# Fitting an antibody to a WD repeat protein

A loop methionine sits at the heart of this site on the target, a WD domain, G-beta repeat protein from Strongyloidea. Every structure and every verdict on binding here comes from prediction rather than measurement.

Target: MSQMFSDVFGEVLCAKASPFESSIILVGFSSGCLALYRLGQLNPATVLTPPSSSRKPVSSVEWSPISQSIMYSLHGYSRLLVWDLSMGRTPLAVNDLSQQIPARVVNTCIWLQKSENPSRSGIAYLALGLSSGKVEVHALETARAKKEGNLLSTLKALDE

Starting antibody Fv, numbered sequentially along each chain: VH: EVQLVESGGGLVQPGGSLRLSCAASGFTKPIKFMHWVRQAPGKGLEWVASINAVLGTAYYADSVKGRFTISADTSKNTAYLQMNSLRAEDTAVYYCARLRQSRTLPPVFAYWGQGTLVTVSS VL: DIQMTQSPSSLSASVGDRVTITCRASQSLAYDLAWYQQKPGKAPKLLIYSADTLESGVPSRFSGSRSGTDFTLTISSLQPEDFATYYCQQYLTLFRTFGEGTKVEIK

The predicted pose of the binder on its target:
Amino acid sequence: MSQMFSDVFGEVLCAKASPFESSIILVGFSSGCLALYRLGQLNPATVLTPPSSSRKPVSSVEWSPISQSIMYSLHGYSRLLVWDLSMGRTPLAVNDLSQQIPARVVNTCIWLQKSENPSRSGIAYLALGLSSGKVEVHALETARAKKEGNLLSTLKALDE
Amino acid sequence: EVQLVESGGGLVQPGGSLRLSCAASGFTKPIKFMHWVRQAPGKGLEWVASINAVLGTAYYADSVKGRFTISADTSKNTAYLQMNSLRAEDTAVYYCARLRQSRTLPPVFAYWGQGTLVTVSS
Amino acid sequence: DIQMTQSPSSLSASVGDRVTITCRASQSLAYDLAWYQQKPGKAPKLLIYSADTLESGVPSRFSGSRSGTDFTLTISSLQPEDFATYYCQQYLTLFRTFGEGTKVEIK
Repeated sequence: MSQMFSDVFGEVLCAKASPFESSIILVGFSSGCLALYRLGQLNPATVLTPPSSSRKPVSSVEWSPISQSIMYSLHGYSRLLVWDLSMGRTPLAVNDLSQQIPARVVNTCIWLQKSENPSRSGIAYLALGLSSGKVEVHALETARAKKEGNLLSTLKALDE
Repeated sequence: EVQLVESGGGLVQPGGSLRLSCAASGFTKPIKFMHWVRQAPGKGLEWVASINAVLGTAYYADSVKGRFTISADTSKNTAYLQMNSLRAEDTAVYYCARLRQSRTLPPVFAYWGQGTLVTVSS
Repeated sequence: DIQMTQSPSSLSASVGDRVTITCRASQSLAYDLAWYQQKPGKAPKLLIYSADTLESGVPSRFSGSRSGTDFTLTISSLQPEDFATYYCQQYLTLFRTFGEGTKVEIK
């Protein structure tokens, strides 16, 4: 199976399938746009256009390992945006990392560190690979009991 | 004739609880997002909470997180704000507000109710 | 948290005056800023969105502009009905914040 991505957003720079719904792919473009594609569909299910200050090449995208609707995107090697699709196409956060980190952020990695105690939440971590050769690890969010709908229903709600 | 009508305001003692309602009418589509914004007497505006009424996802200002709960009933086209552990600083006129339902227009508060006063006083 | 510093807190002006209100953001908003007008006892009313775009039905004497993180609301010729408090509001993220407001009093 091959998947086509629309070229109206520039070059595809990165893509990751959802860990919750593997038919959904988050794609980052050189224009700074993100798109969510369902496998086998020519047109994206939705497009996320960043604020104009962050319309720079998307070098990395990440899905939250614990919240199906939350995603991260790295723009211009210095801006980390946080999205919650369940609240629309406006970011939760626009973080200018150049204010704290004296190096370019060249890639990312996200994972869940689960608690051994089943009554305690796990912690999502984001690693930032820096042009200096260092790696910074940041705690992002604590896993909670399931409260959100599935990703497919979230995407359907956005179309309306 | 789009309208947002808040109700449920009143006088309550510190530590008490109150539930506000915001009924929407005249909109061509059911509510999807609803927002609460408050204004203390003689003060400015403060965003309080937002909800996706279809999915139940909600976000809160830090000043109210853990004490307030926003909810919605799409069948009644109504949003609610449950306010617990009330403090004097929660005294304000509470407005519900909505964004325009358009994918192409900015997410700004285009529709407002007239507000309901909550007074927290011993 | 994105802080909005609005100035002045109040001003007095005569009908026909040019009035300028300034709002500074603690970080870049690009153009994700709105202006609201609130008359006493009334809910706020949207005037301007996207920093410089007039809401439908808003008189052309109102205008908005942006320079970096500084935003300006201008009333080119103040009218008696413009007595109100004006608020800027950022919508860069879901966690919206407002300026403290500028009360415009007619002499």

## Round 1

Q: Light-chain Y31 grazes target S52, and light-chain T93 rests on target L92 and A93. What do Y31→D and T93→I do?

A: The prediction hardly moves, so the starting design remains the incumbent. Both replacements keep the same partners, which may explain the tie, though light-chain L94 loses target T90.

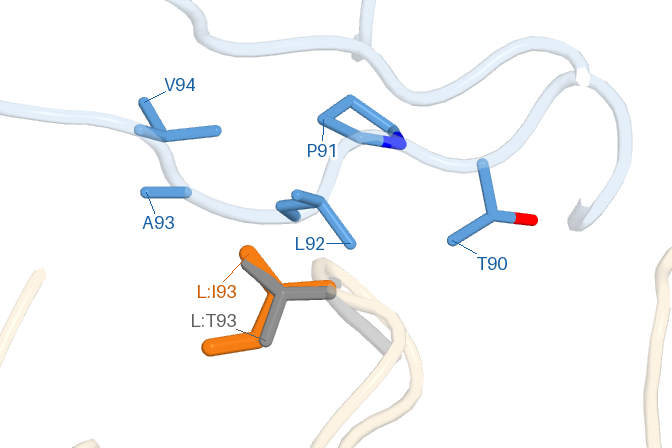
Light-chain T93→I by target T90 through V94, with the old side chain gray, the new orange and the target blue. The close-ups each come from a single predicted structure, whose polar contacts are dashed; the description keeps to bonds found in a majority of the models.

## Round 2

Q: Heavy-chain V54 has no steady partner; light-chain L94 touches target M87, T90 and L92. How do V54→K and L94→V fare?

A: The pair is predicted to bind better and is kept. K54 forms a salt bridge with target E160, while V94 gives up M87 but preserves a backbone hydrogen bond to target P91. Charge pairing plausibly helps, though neither change is tested alone.

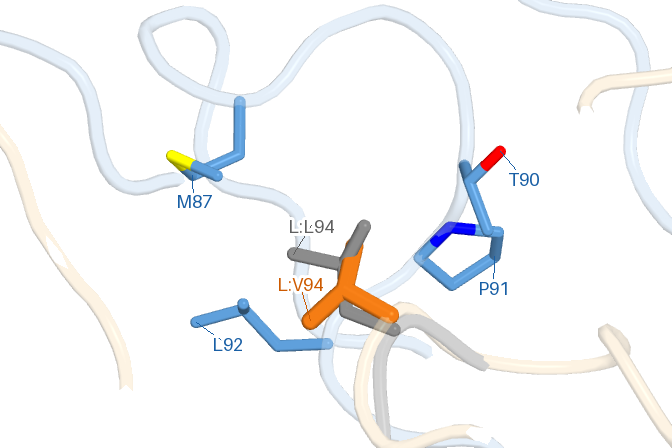
Light-chain L94→V by target M87, T90, P91 and L92.

## Round 3

Q: Heavy-chain L55 touches target S86 and T154, heavy-chain R103 salt-bridges target D159, and light-chain L92 contacts target P51 and V94. What follows L55→T, R103→F and L92→T?

A: The calculation strongly disfavors them, and the incumbent stays. No reliable binding arrangement emerges. Removing the bridging charge while shortening two hydrophobic side chains probably costs too much support.

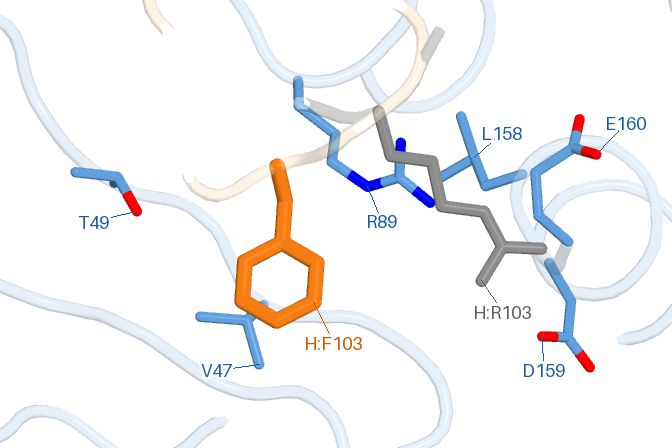
Heavy-chain R103→F with target R89, L158, D159 and E160.

## Round 4

Q: Light-chain A30 rests on target S52, light-chain Y31 grazes it, and light-chain T53 lacks steady contact. What about A30→G, Y31→D and T53→N?

A: This design comes out ahead in the prediction and becomes the incumbent. G30 and D31 only brush S52, and N53 finds no partner, so the contacts do not explain the gain.

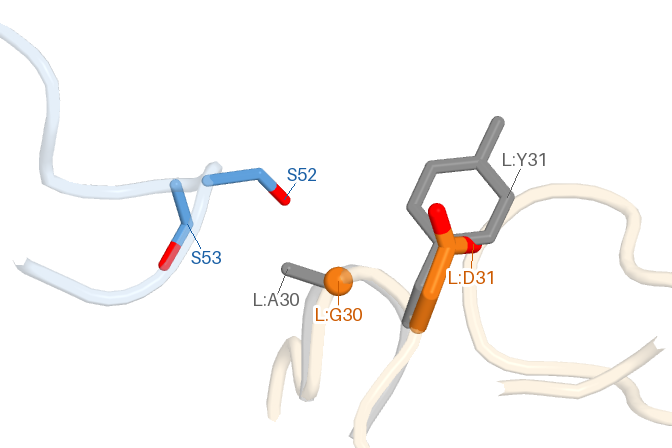
Light-chain A30→G and Y31→D by target S52 and S53.

## Round 5

Q: Light-chain G30 skims target S52, and light-chain L92 lies against target P51 and V94. What comes of G30→E and L92→W?

A: The modelled interface deteriorates sharply, and both are dropped. E30 hydrogen-bonds to target S52 and S53, and W92 keeps leucine's partners, but light-chain F95 loses target L92. The bulky tryptophan may disturb its loop's fit.

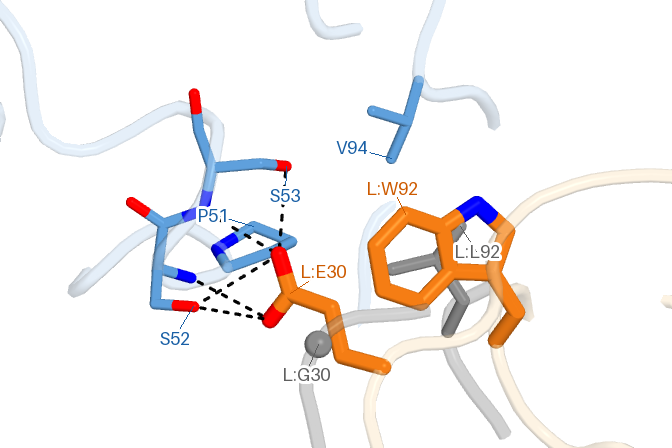
Light-chain L92→W and G30→E by target P51, S52, S53 and V94.

## Round 6

Q: Heavy-chain Y59 hydrogen-bonds to target D84 and touches target M87 and L92; light-chain V94 meets target T90, P91 and L92. How do Y59→H and V94→Y compare?

A: They are predicted to bind far more weakly and are discarded. The model cannot place the antibody confidently. Histidine may fall short of D84, and tyrosine may crowd a space that accepts leucine or valine.

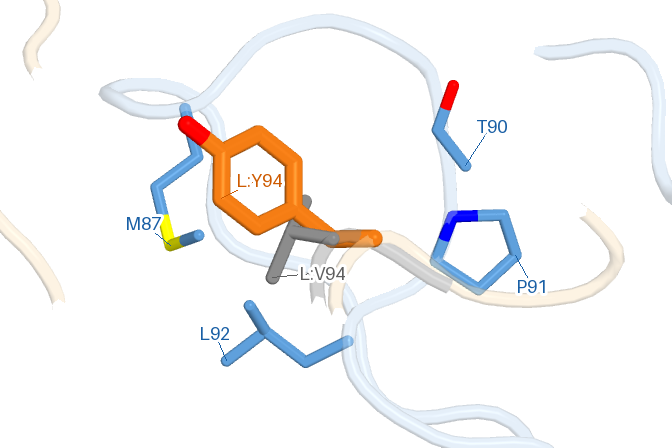
Light-chain V94→Y with target M87, T90, P91 and L92.

## Round 7

Q: Heavy-chain Y59 engages target D84, M87 and L92, while light-chain G30 and D32 brush target S52 and P51, respectively. What happens with Y59→L, G30→R and D32→N?

A: The variant falls far behind the incumbent in the prediction. L59 retains M87 and L92 but loses D84; R30 and N32 merely graze target S53 and P51. The missing tyrosine hydrogen bond is a likely cause, consistent with round 6.

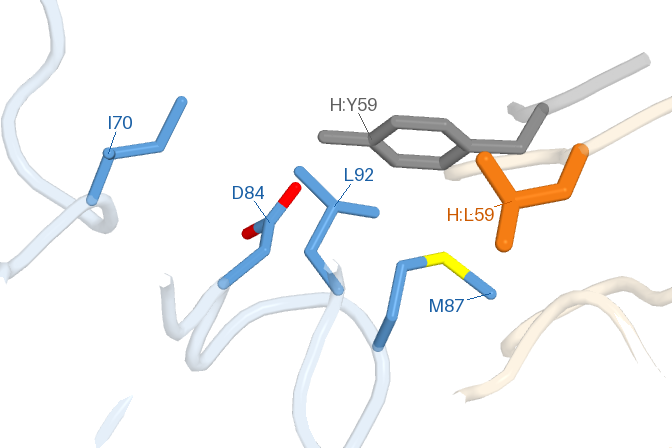
Heavy-chain Y59→L by target I70, D84, M87 and L92.

## Round 8

Q: Heavy-chain K32 hydrogen-bonds to the target backbone at A157 and E160, and light-chain S28 skims target S53. What do K32→R and S28→N bring?

A: Predicted binding is about level, so the incumbent stands. R32 holds E160 but loses the A157 bond, while N28 settles against S53. These small shifts may cancel.

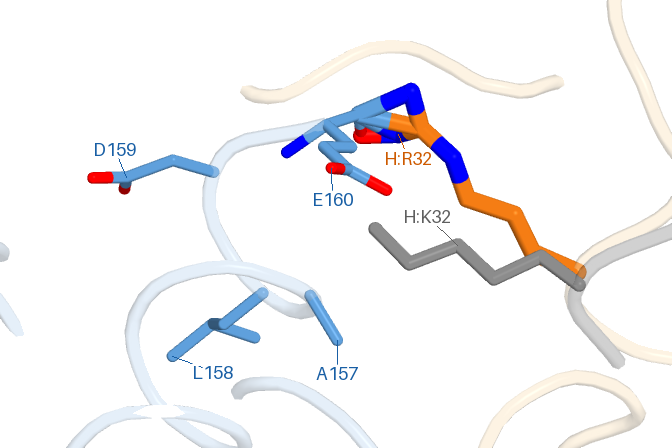
Heavy-chain K32→R by target A157 through E160.

## Round 9

Q: Light-chain L92 contacts target P51 and V94, and light-chain T93 contacts target L92 and A93. Where do L92→D and T93→G lead?

A: The pair is heavily disfavored by the calculation and set aside. D92 keeps its neighbors and hydrogen-bonds to target S53, but G93 makes only glancing contact. Despite new hydrogen bonds elsewhere, placing charge against nonpolar residues and deleting a packing side chain probably hurt.

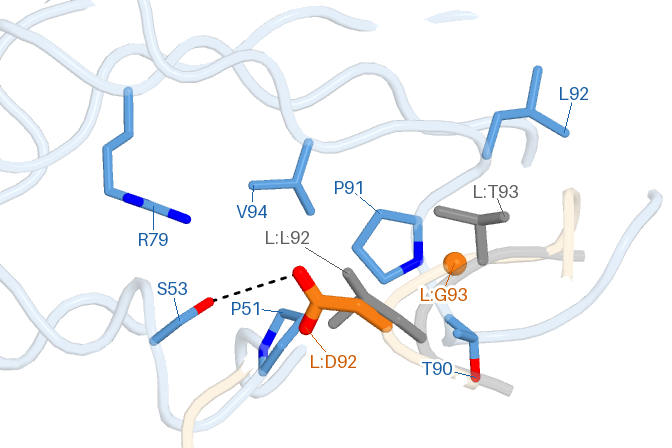
Light-chain L92→D and T93→G by target P51, S53, L92 and V94.

## Round 10

Q: Heavy-chain F33 rests on target M87; light-chain G30 and Y91 graze target S52 and T90, respectively. What about F33→Y, G30→L and Y91→A?

A: Predicted binding is much worse, and none is kept. Y33 adds a hydrogen bond to the target's G88 backbone, L30 meets target S52 and S53, and A91 still grazes T90. These contacts leave the loss unexplained.

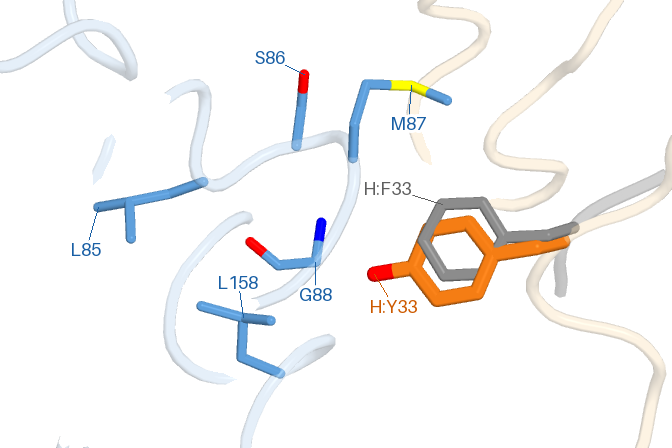
Heavy-chain F33→Y by target S86, M87, G88 and L158.

## Round 11

Q: With heavy-chain F33 on target M87, and light-chain D32 and Y91 brushing target P51 and T90, how do F33→Y, D32→Y and Y91→R fare?

A: The prediction puts them far behind the incumbent. Y33 again bonds to target G88, Y32 leans on P51, and R91 skims T90. As in round 10, the cost may lie in adding the hydroxyl at heavy-chain 33 or losing the ring at light-chain 91.

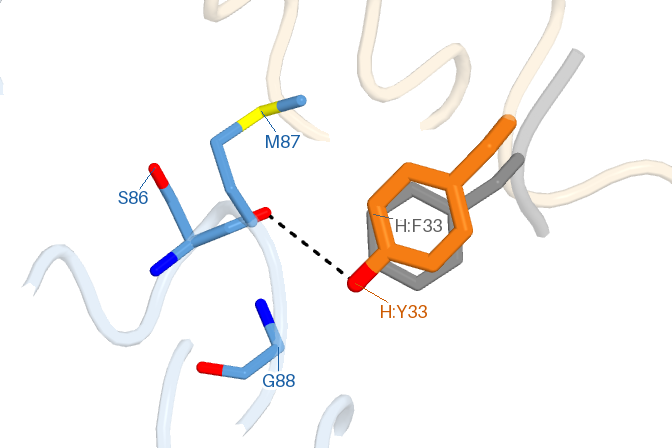
Heavy-chain F33→Y by target S86, M87 and G88.

## Round 12

Q: Heavy-chain S50 scarcely reaches target M87, and light-chain T93 lies on target L92 and A93. What follows S50→V and T93→I?

A: The modelled interface improves, giving a new incumbent. V50 presses against M87, light-chain V94 now reaches it too, and I93 keeps threonine's partners. Since T93→I was part of a tie in round 1, hydrophobic enclosure of the methionine is the likelier, though unproven, explanation.

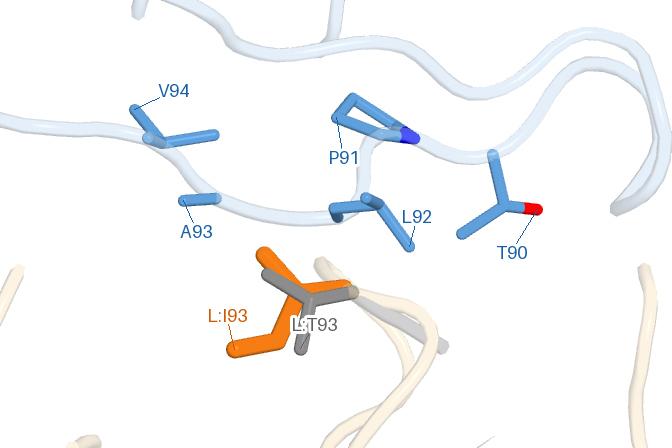
Light-chain T93→I by target T90 through V94.

## Round 13

Q: Light-chain Y91 brushes target T90, and light-chain I93 touches target L92 and A93. What do Y91→N and I93→V do?

A: The calculation finds little difference, and the incumbent stays. N91 still brushes T90, and V93 adds target P91. The ring at 91 appears dispensable here, shifting suspicion in rounds 10 and 11 toward the other changes.

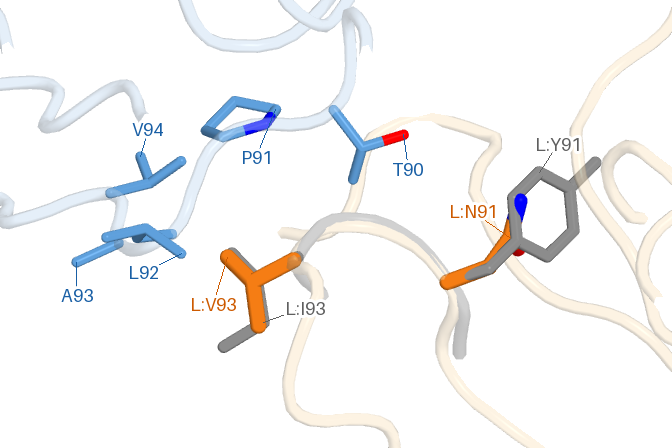
Light-chain I93→V and Y91→N by target T90 through V94.

## Round 14

Q: Heavy-chain F33 touches target S86 and M87, heavy-chain L55 touches target S86, T154 and A157, and light-chain G30 skims target S52. What comes of F33→Y, L55→T and G30→Y?

A: They are predicted to bind more weakly and are dropped. Y33 hydrogen-bonds to the target backbone at S86 and G88, and Y30 rests on S52, but T55 hardly reaches S86 and T154. Lost leucine packing may contribute, as may the cost of burying Y33's hydroxyl.

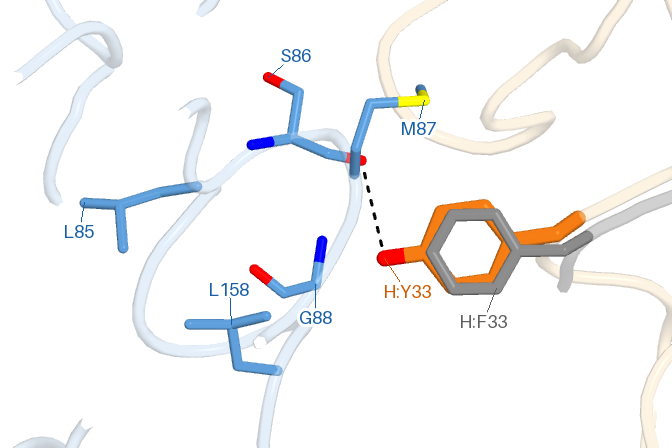
Heavy-chain F33→Y by target L85 through G88 and L158.

## What the target wants

The round 12 design is the best overall, predicted to bind far better than the start. It carries heavy-chain S50→V and V54→K, plus light-chain A30→G, Y31→D, T53→N, T93→I and L94→V.

Final design: VH: EVQLVESGGGLVQPGGSLRLSCAASGFTKPIKFMHWVRQAPGKGLEWVAVINAKLGTAYYADSVKGRFTISADTSKNTAYLQMNSLRAEDTAVYYCARLRQSRTLPPVFAYWGQGTLVTVSS VL: DIQMTQSPSSLSASVGDRVTITCRASQSLGDDLAWYQQKPGKAPKLLIYSADNLESGVPSRFSGSRSGTDFTLTISSLQPEDFATYYCQQYLIVFRTFGEGTKVEIK

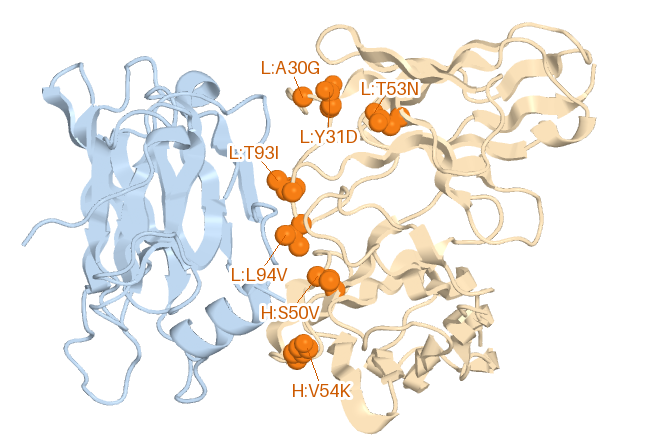
The final complex, target pale blue and binder pale orange, with changed side chains as orange spheres.

The predictions favor surrounding target M87 with heavy-chain F33, V50, T57 and Y59 and light-chain V94. Beside target P51, L92, A93 and V94, they favor moderate, largely nonpolar side chains at light-chain 92 to 94, supported by light-chain F95.

Favored designs also keep heavy-chain Y59 bonded to target D84, heavy-chain N52 and T57 bonded to target S86, heavy-chain L55 against the target helix, and heavy-chain R103 near target D159. The heavy-chain K54 salt bridge does not persist in the final model.

The predictions argue against charge or bulk at light-chain 92, glycine at 93, a large ring at 94, and tyrosine at heavy-chain 33, although each was tried only alongside other changes. Extra hydrogen bonds alone are no assurance of better predicted binding.